# Side-chain swaps in a minibinder against a bacterial DUF1232 protein

The binder covered the last helix of a bacterial DUF1232 domain-containing protein, the short tail beyond it and a neighbouring acidic spot. This surface combined lysines and a histidine with an exposed isoleucine, and ended in an aspartate. All structures and effects on binding were computed, not measured, and are presumably reasonable guesses.

Target sequence: MKSRKDNGITRKQARAIVTRDARQVTEQDVENVLNKSEELRRRFETGGPLGKFVDDFKLLFAVVRDYRHGRYRKIPFWTIAAIVAGFLYVLNPFDLIPDFIPLVGQIDDAAVVAACLLMVRQDLHRYKKWKIENQD

Starting binder, 89 residues: SNMTVAEIRRAVRALERSPEPSDEVAVDLVLIAVEVGERDGFPDELMEAHERLLRVMARHRIISAEVAARKPRRMRRRREEWERRRAAQ

The predicted pose of the binder on its target:
Amino acid sequence: MKSRKDNGITRKQARAIVTRDARQVTEQDVENVLNKSEELRRRFETGGPLGKFVDDFKLLFAVVRDYRHGRYRKIPFWTIAAIVAGFLYVLNPFDLIPDFIPLVGQIDDAAVVAACLLMVRQDLHRYKKWKIENQD
Amino acid sequence: SNMTVAEIRRAVRALERSPEPSDEVAVDLVLIAVEVGERDGFPDELMEAHERLLRVMARHRIISAEVAARKPRRMRRRREEWERRRAAQ
């Protein structure tokens, strides 16, 4: 249960998690996230706790896919890593380490997604312009 | 996006009247227009709004004149494809 007094701390913690985990993201992690598209889509389904981010999810997933496939490389790997870190958190990457389940569940998935979006906002805008200019 | 064609038209009109239209708003609105078309169809009102939006964006150098000239043909192709899918049902 979250209180209103902890919202600022939660956002700060969410950004710290993304930043820390982004440092560990590899090209293999990028590929692994792209292979879990249906699992991610279900987490962002309309009506679920992340449903308000469904359009954001589509955009974030698209830029990672265009990066991995070589279509769009005018983006820092750090930005891709931040997005992938956010997706890995939503997928619950610590399910192989059950002892950490209570600790992992302390930060709301929505807070992590919101933090990712704020961190990558300018790069996403550049990507949107590229989509308009280069895609059908 | 849950925008309607009428809301898109109003937003385009607002951008046309602005001396400095928001780059971010204009870019988002292009993508929304495509999304709404793919979801609900491409009535003439949407096609016109899309073309006007591209002209505003080119006038303010948000996109190149070349892109603005090319994209209406792409949008008409999307409408044709959408109509074929409906007819196949």

Binder helix 2 lay along target H125, K128, K129 and I132, while helix 4 met the stretch from I132 to D136. Every swap was made in the binder, and each variant was compared with the baseline, the best design up to that point.

## Around target I132

As a result of V27L/V30W/I63Y/K71R, predicted affinity fell sharply. Binder V27 and V30 had rested on target I132, I63 had grazed it, and K71 had hydrogen-bonded to the backbone of I132 and Q135. The variant could not be placed reliably. Larger side chains may have crowded I132, but no swap could be singled out.

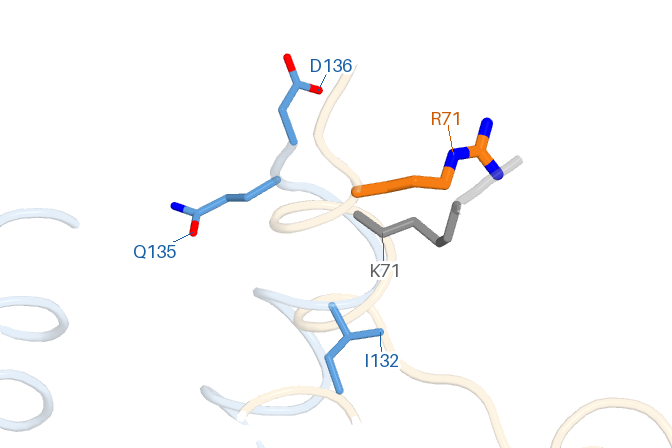
K71R near target I132, Q135 and D136, overlaid on the baseline pose, with the old side chain gray, the new one orange and target residues blue. Throughout, dashed lines are the polar contacts of just the one model drawn; the text follows the consensus of the predictions, so the two can differ.

Introducing I63W/K71W/R74Y/R78N was predicted to lower binding greatly. Binder K71 and R78 had hydrogen-bonded to the target backbone, and R74 had formed a salt bridge with target D136. No dependable pose remained. Aromatic rings and a short amide were plausibly poor substitutes for flexible, basic side chains beside an acidic tail.

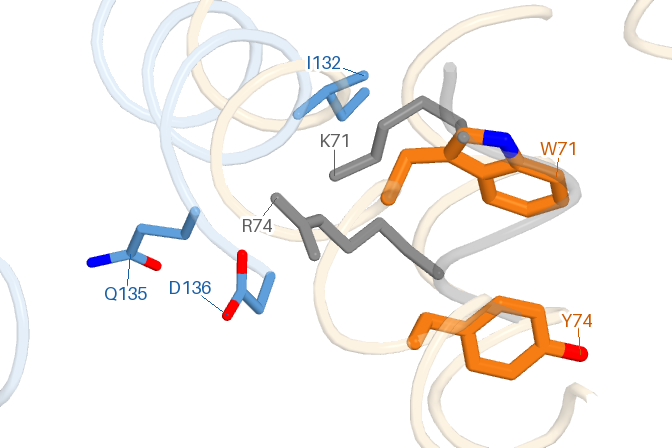
K71W and R74Y near target I132, Q135 and D136, overlaid on the baseline pose.

The effect of V27I/E35D/I62W/R70G was to lower predicted affinity. Binder I27 kept most of the valine's packing but lost target H125, and D35, like the glutamate, lay near target D55. Backbone hydrogen bonds from position 62 to target K129 and from position 70 to the target E133 main chain disappeared. Any of these losses could have contributed.

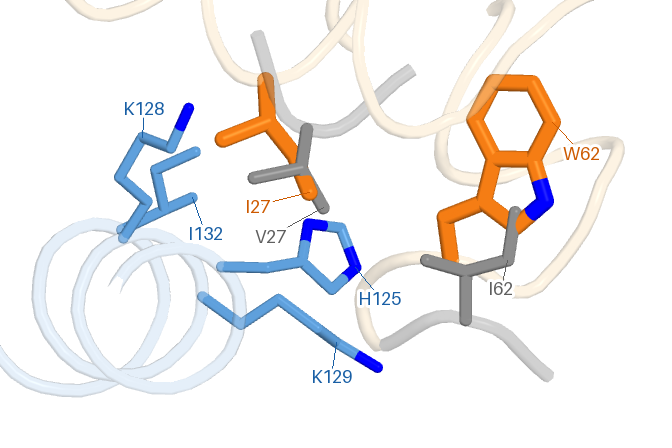
V27I and I62W with target H125, K128, K129 and I132.

When L31F was modelled, it appeared to enhance binding, and it entered the baseline. The leucine on helix 2 had lain against target K128 and I132, and the phenylalanine also reached K131. Lysines have long hydrocarbon stems, which probably gave the ring a broad nonpolar surface to cover. Binder E35 gained packing with target D55 and V67 with I132, although I62 lost its hydrogen bond.

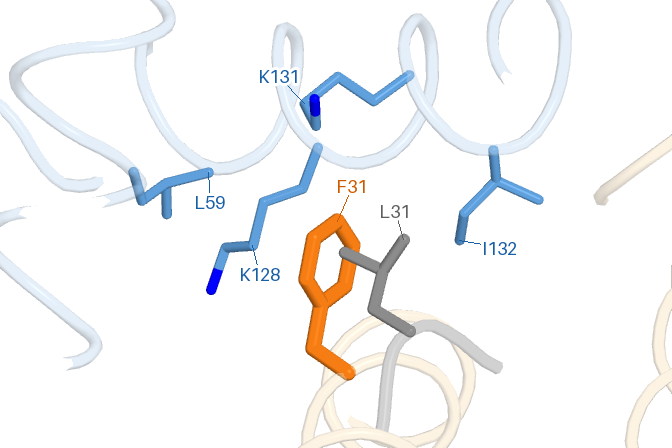
L31F with target L59, K128, K131 and I132.

As a result of K71D, much of the predicted affinity was lost. The lysine had lain across target I132 and hydrogen-bonded to the backbone of I132 and Q135, whereas the aspartate only skimmed I132. A short carboxylate presumably lacked both the reach and the donor group needed to engage backbone carbonyls.

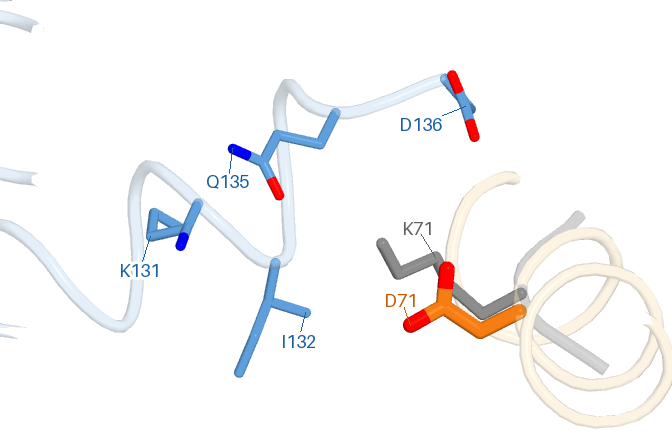
K71D with target K131, I132, Q135 and D136.

## Helix 2 and its surroundings

Introducing S1Q/D23N/E24K/F31S was predicted to weaken binding severely. Binder S1 had been marginal, but D23 and E24 had formed salt bridges with target K129 and R121, and F31 had covered the patch around I132. The variant had no trustworthy placement. Removing the ring while making the binder more positive opposite a basic helix was a likely cause.

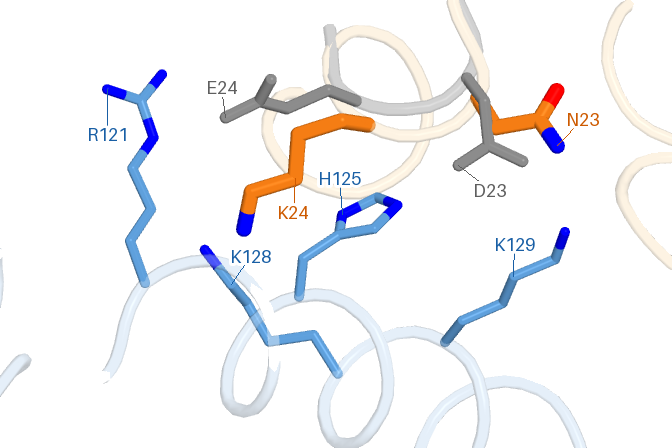
E24K and D23N near target R121, H125, K128 and K129, overlaid on the baseline pose.

The effect of F31I/E35A/I62V/R78Q was a large drop in predicted affinity. Binder I31 touched only target K128, giving up K131 and I132, and V67 also left I132. A35 and Q78 made no lasting contact, while V62 formed a backbone hydrogen bond to target K129. Reduced coverage of I132 offered an explanation, though F31I was not tested alone.

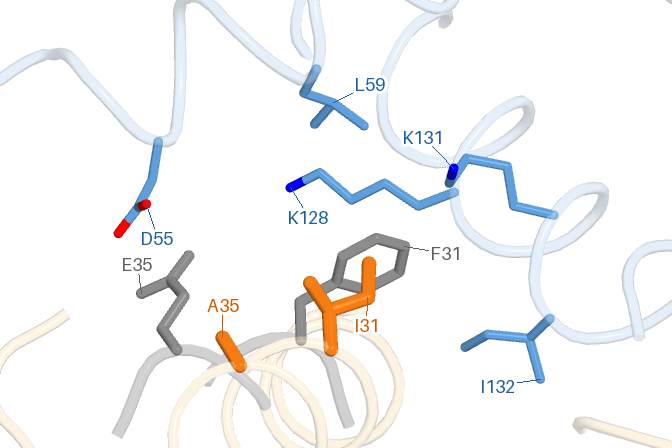
F31I and E35A with target D55, L59, K128, K131 and I132.

Modelled together, R13E/D23E/E35D/K71Q appeared to enhance binding, and all were carried forward. The longer E23 kept its bonds to target H125 and K129 and now also lay against both. Q71 retained the packing and backbone hydrogen bond at target I132, though not the bond to Q135, suggesting that a neutral donor could serve here. E13 stayed off the interface and D35 remained beside target D55. Binder I62 regained its hydrogen bond, while E24 and V27 lost some packing. No single swap could be credited.

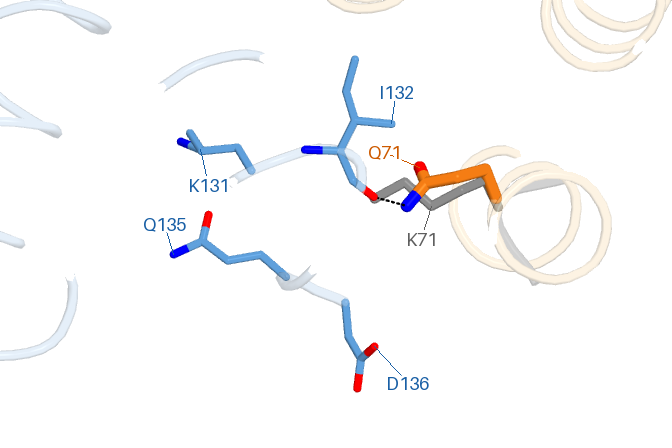
K71Q with target K131, I132, Q135 and D136.

As a result of V34G, predicted affinity was gained, and the swap joined the baseline. Neither residue at this helix 2 position made lasting contact with the target, but binder R70 and Q71 acquired hydrogen bonds to the target Q135 backbone. Glycine usually destabilizes helices, yet removing the side chain may have let the binder settle differently. Local contacts did not explain the gain.

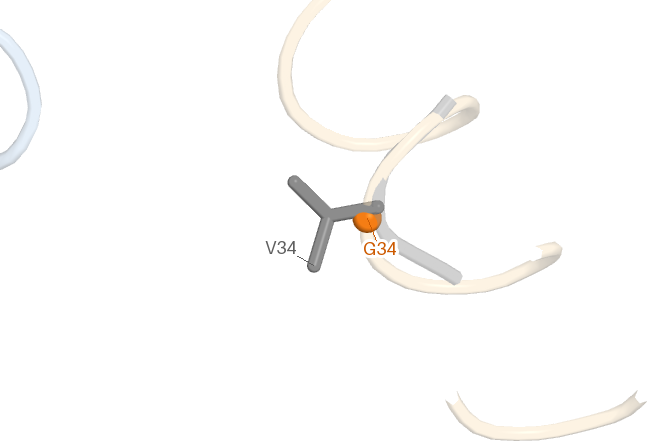
V34G, with no target residue close enough to be drawn.

## The target's tail and the binder's periphery

Introducing E23P/I63Q/R70Q/R74Q was predicted to lower binding drastically. Binder E23 had held target H125 and K129, I63 had brushed I132, and the arginines had engaged E133, Q135 and D136. The resulting pose was too uncertain to interpret. Proline could not replace the salt bridge and the glutamines removed positive charge near the tail, so both ends of the site probably suffered.

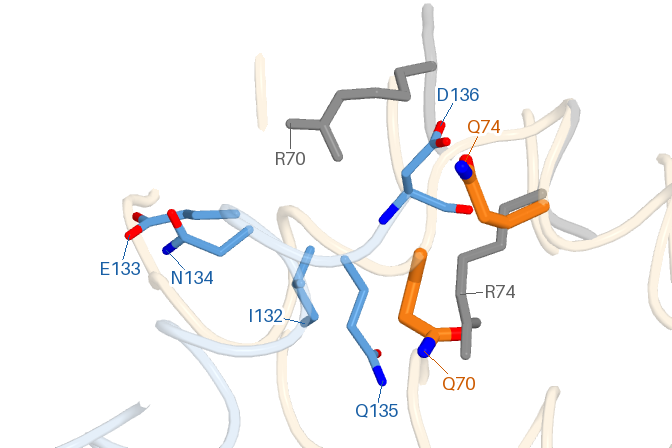
R70Q and R74Q near target I132 through D136, overlaid on the baseline pose.

P43S left predicted affinity essentially unchanged and was not retained. Neither proline nor serine in this binder loop had a persistent target contact, consistent with a tolerant position.

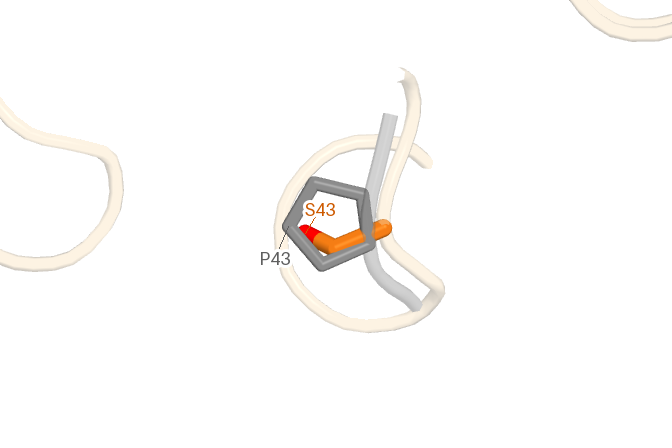
P43S, with no target residue within drawing range.

When R70E was modelled, it appeared to impair binding. The arginine had hydrogen-bonded to the backbone of target E133 and Q135, whereas the glutamate could not donate those bonds and sat near the like-charged D136. Binder Q71, R74 and R77 also lost contacts with the tail, suggesting that R70 helped hold it in place for its neighbours.

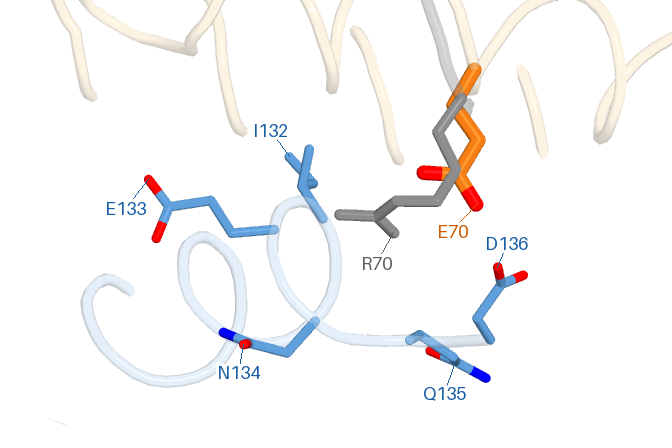
R70E with target I132, E133, N134, Q135 and D136.

As a result of E23Y/M57F/R70Y/R74Q, predicted affinity fell steeply. Binder M57 had only grazed target I132, but the other swaps removed the acid paired with target K129 and the arginines at positions 70 and 74 that held the tail. No credible pose emerged. Tyrosine and glutamine can form hydrogen bonds, but presumably could not make up for the missing charges.

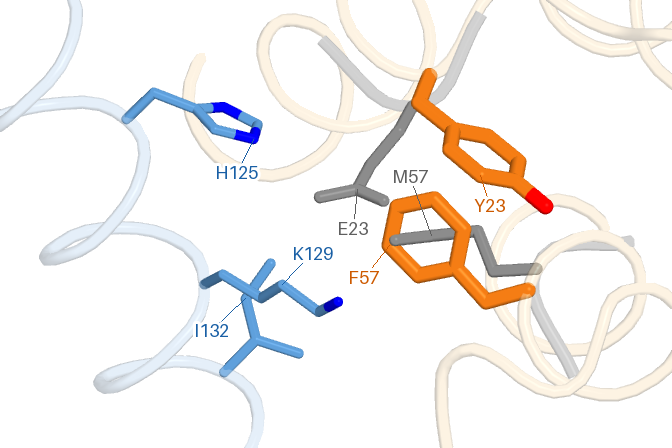
E23Y and M57F near target H125, K129 and I132, overlaid on the baseline pose.

## The rim and target K129

Introducing D35I was predicted to leave binding intact, and the baseline stood. The isoleucine still lay against target D55, without the aspartate's like charge. Relieving that apparent repulsion brought no clear benefit, perhaps because a nonpolar side chain was also an indifferent partner for an acid.

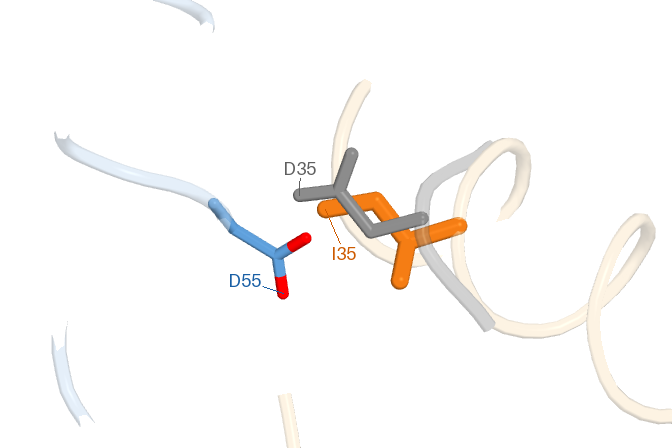
D35I with target D55.

E24Q kept predicted affinity about level and was not adopted. The glutamate's salt bridge with target R121 gave way to packing of the glutamine on target H125. Either the bridge contributed little or the new contact compensated for it.

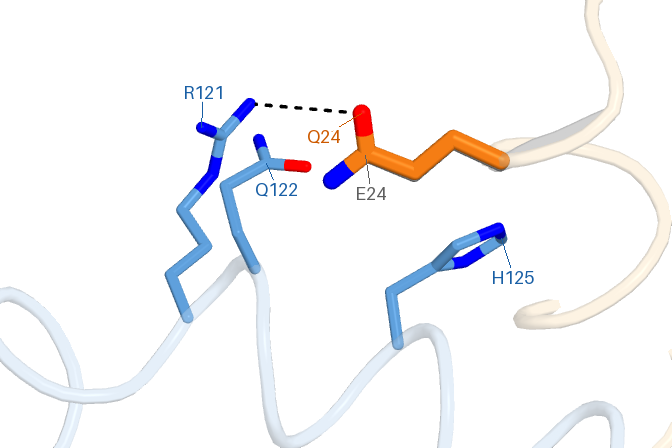
E24Q with target R121, Q122 and H125.

When R9L was modelled, binding appeared unaffected, and the arginine was kept. Neither side chain at this helix 1 position engaged the target steadily, which probably explained why the lost charge mattered little.

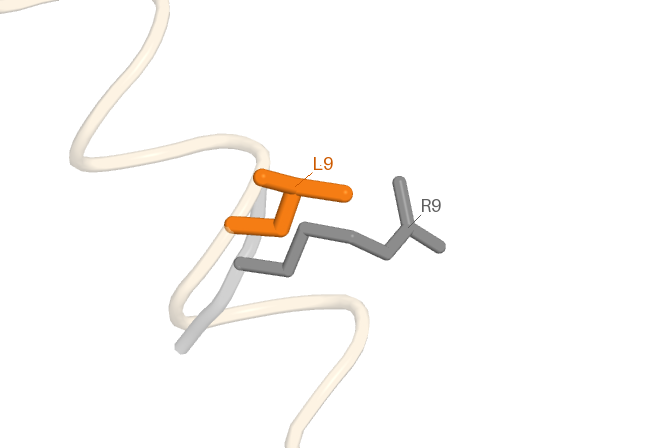
R9L, with no target residue near enough to be shown.

As a result of E23I/D35S/R74G/R77D, predicted affinity dropped heavily. Binder E23 had paired with target K129, D35 had touched D55, R74 had engaged Q135 and D136, and R77 had hydrogen-bonded to the D136 backbone. The variant could not be positioned with any certainty. Losing the salt bridge and bringing an acid toward the acidic tail were plausible causes, but were not separated.

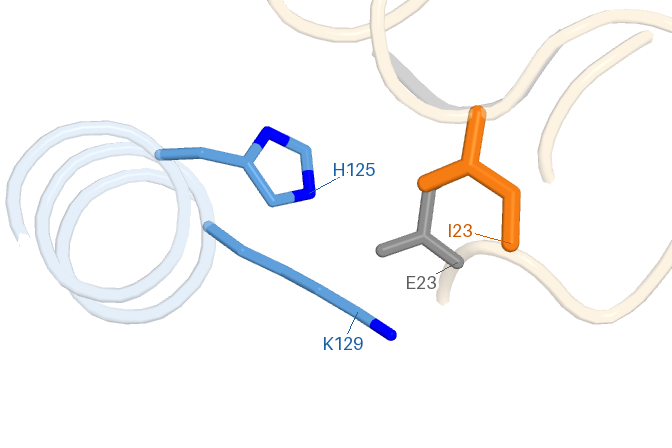
E23I near target H125 and K129, overlaid on the baseline pose.

Introducing I62V was predicted to leave binding much as it was, and the baseline was kept. Both residues in this binder loop hydrogen-bonded to target K129 through their backbone, a contact that a slightly smaller side chain could evidently preserve.

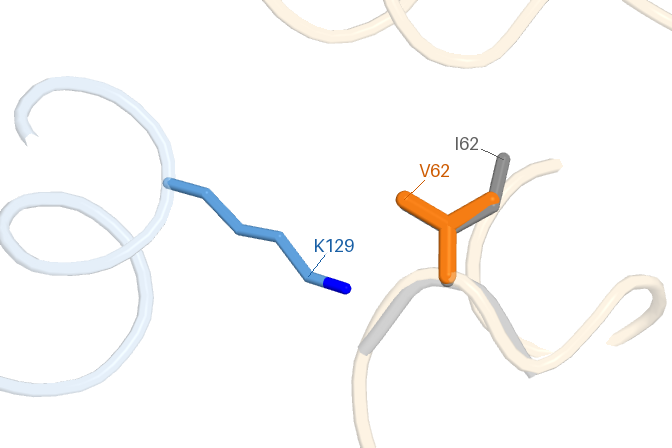
I62V with target K129.

## The overall interface

The best design carried R13E/D23E/L31F/V34G/E35D/K71Q. It was predicted to bind far better than the starting design, with a confidently modelled interface.

Final binder: SNMTVAEIRRAVEALERSPEPSEEVAVDLVFIAGDVGERDGFPDELMEAHERLLRVMARHRIISAEVAARQPRRMRRRREEWERRRAAQ

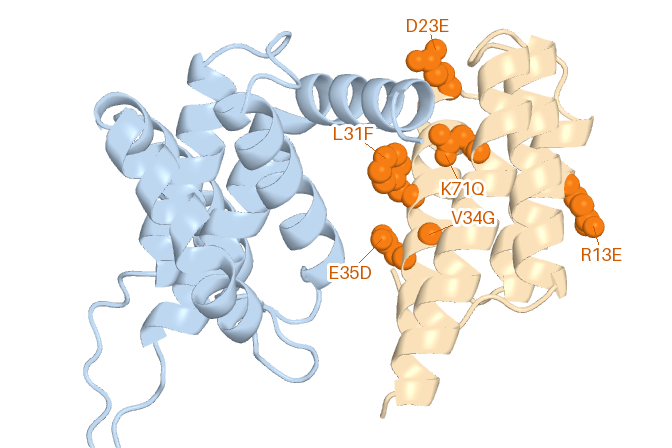
The whole final complex, with the target pale blue, the binder pale orange and the side chains that differ from the start shown as orange spheres.

The predictions favored a nonpolar centre over target I132, formed by binder V27, V30, V67 and a phenylalanine at position 31 that also reached target L59, K128 and K131. Acids at binder positions 23 and 28 complemented target K129 and K128, although their individual contributions were not isolated. The target's tail favored long hydrogen-bond donors, with glutamine or lysine at binder position 71 and arginines at 70, 74 and 77. Glycine was preferred to valine at position 34, apparently indirectly, while positions 9, 24, 35, 43 and 62 each tolerated a single swap.

The clearest things to avoid were acids at binder positions 70 and 71. Combined swaps also argued, less directly, against crowding target I132 with several bulky residues, shrinking F31, or stripping the acid at position 23 together with the arginines facing the tail.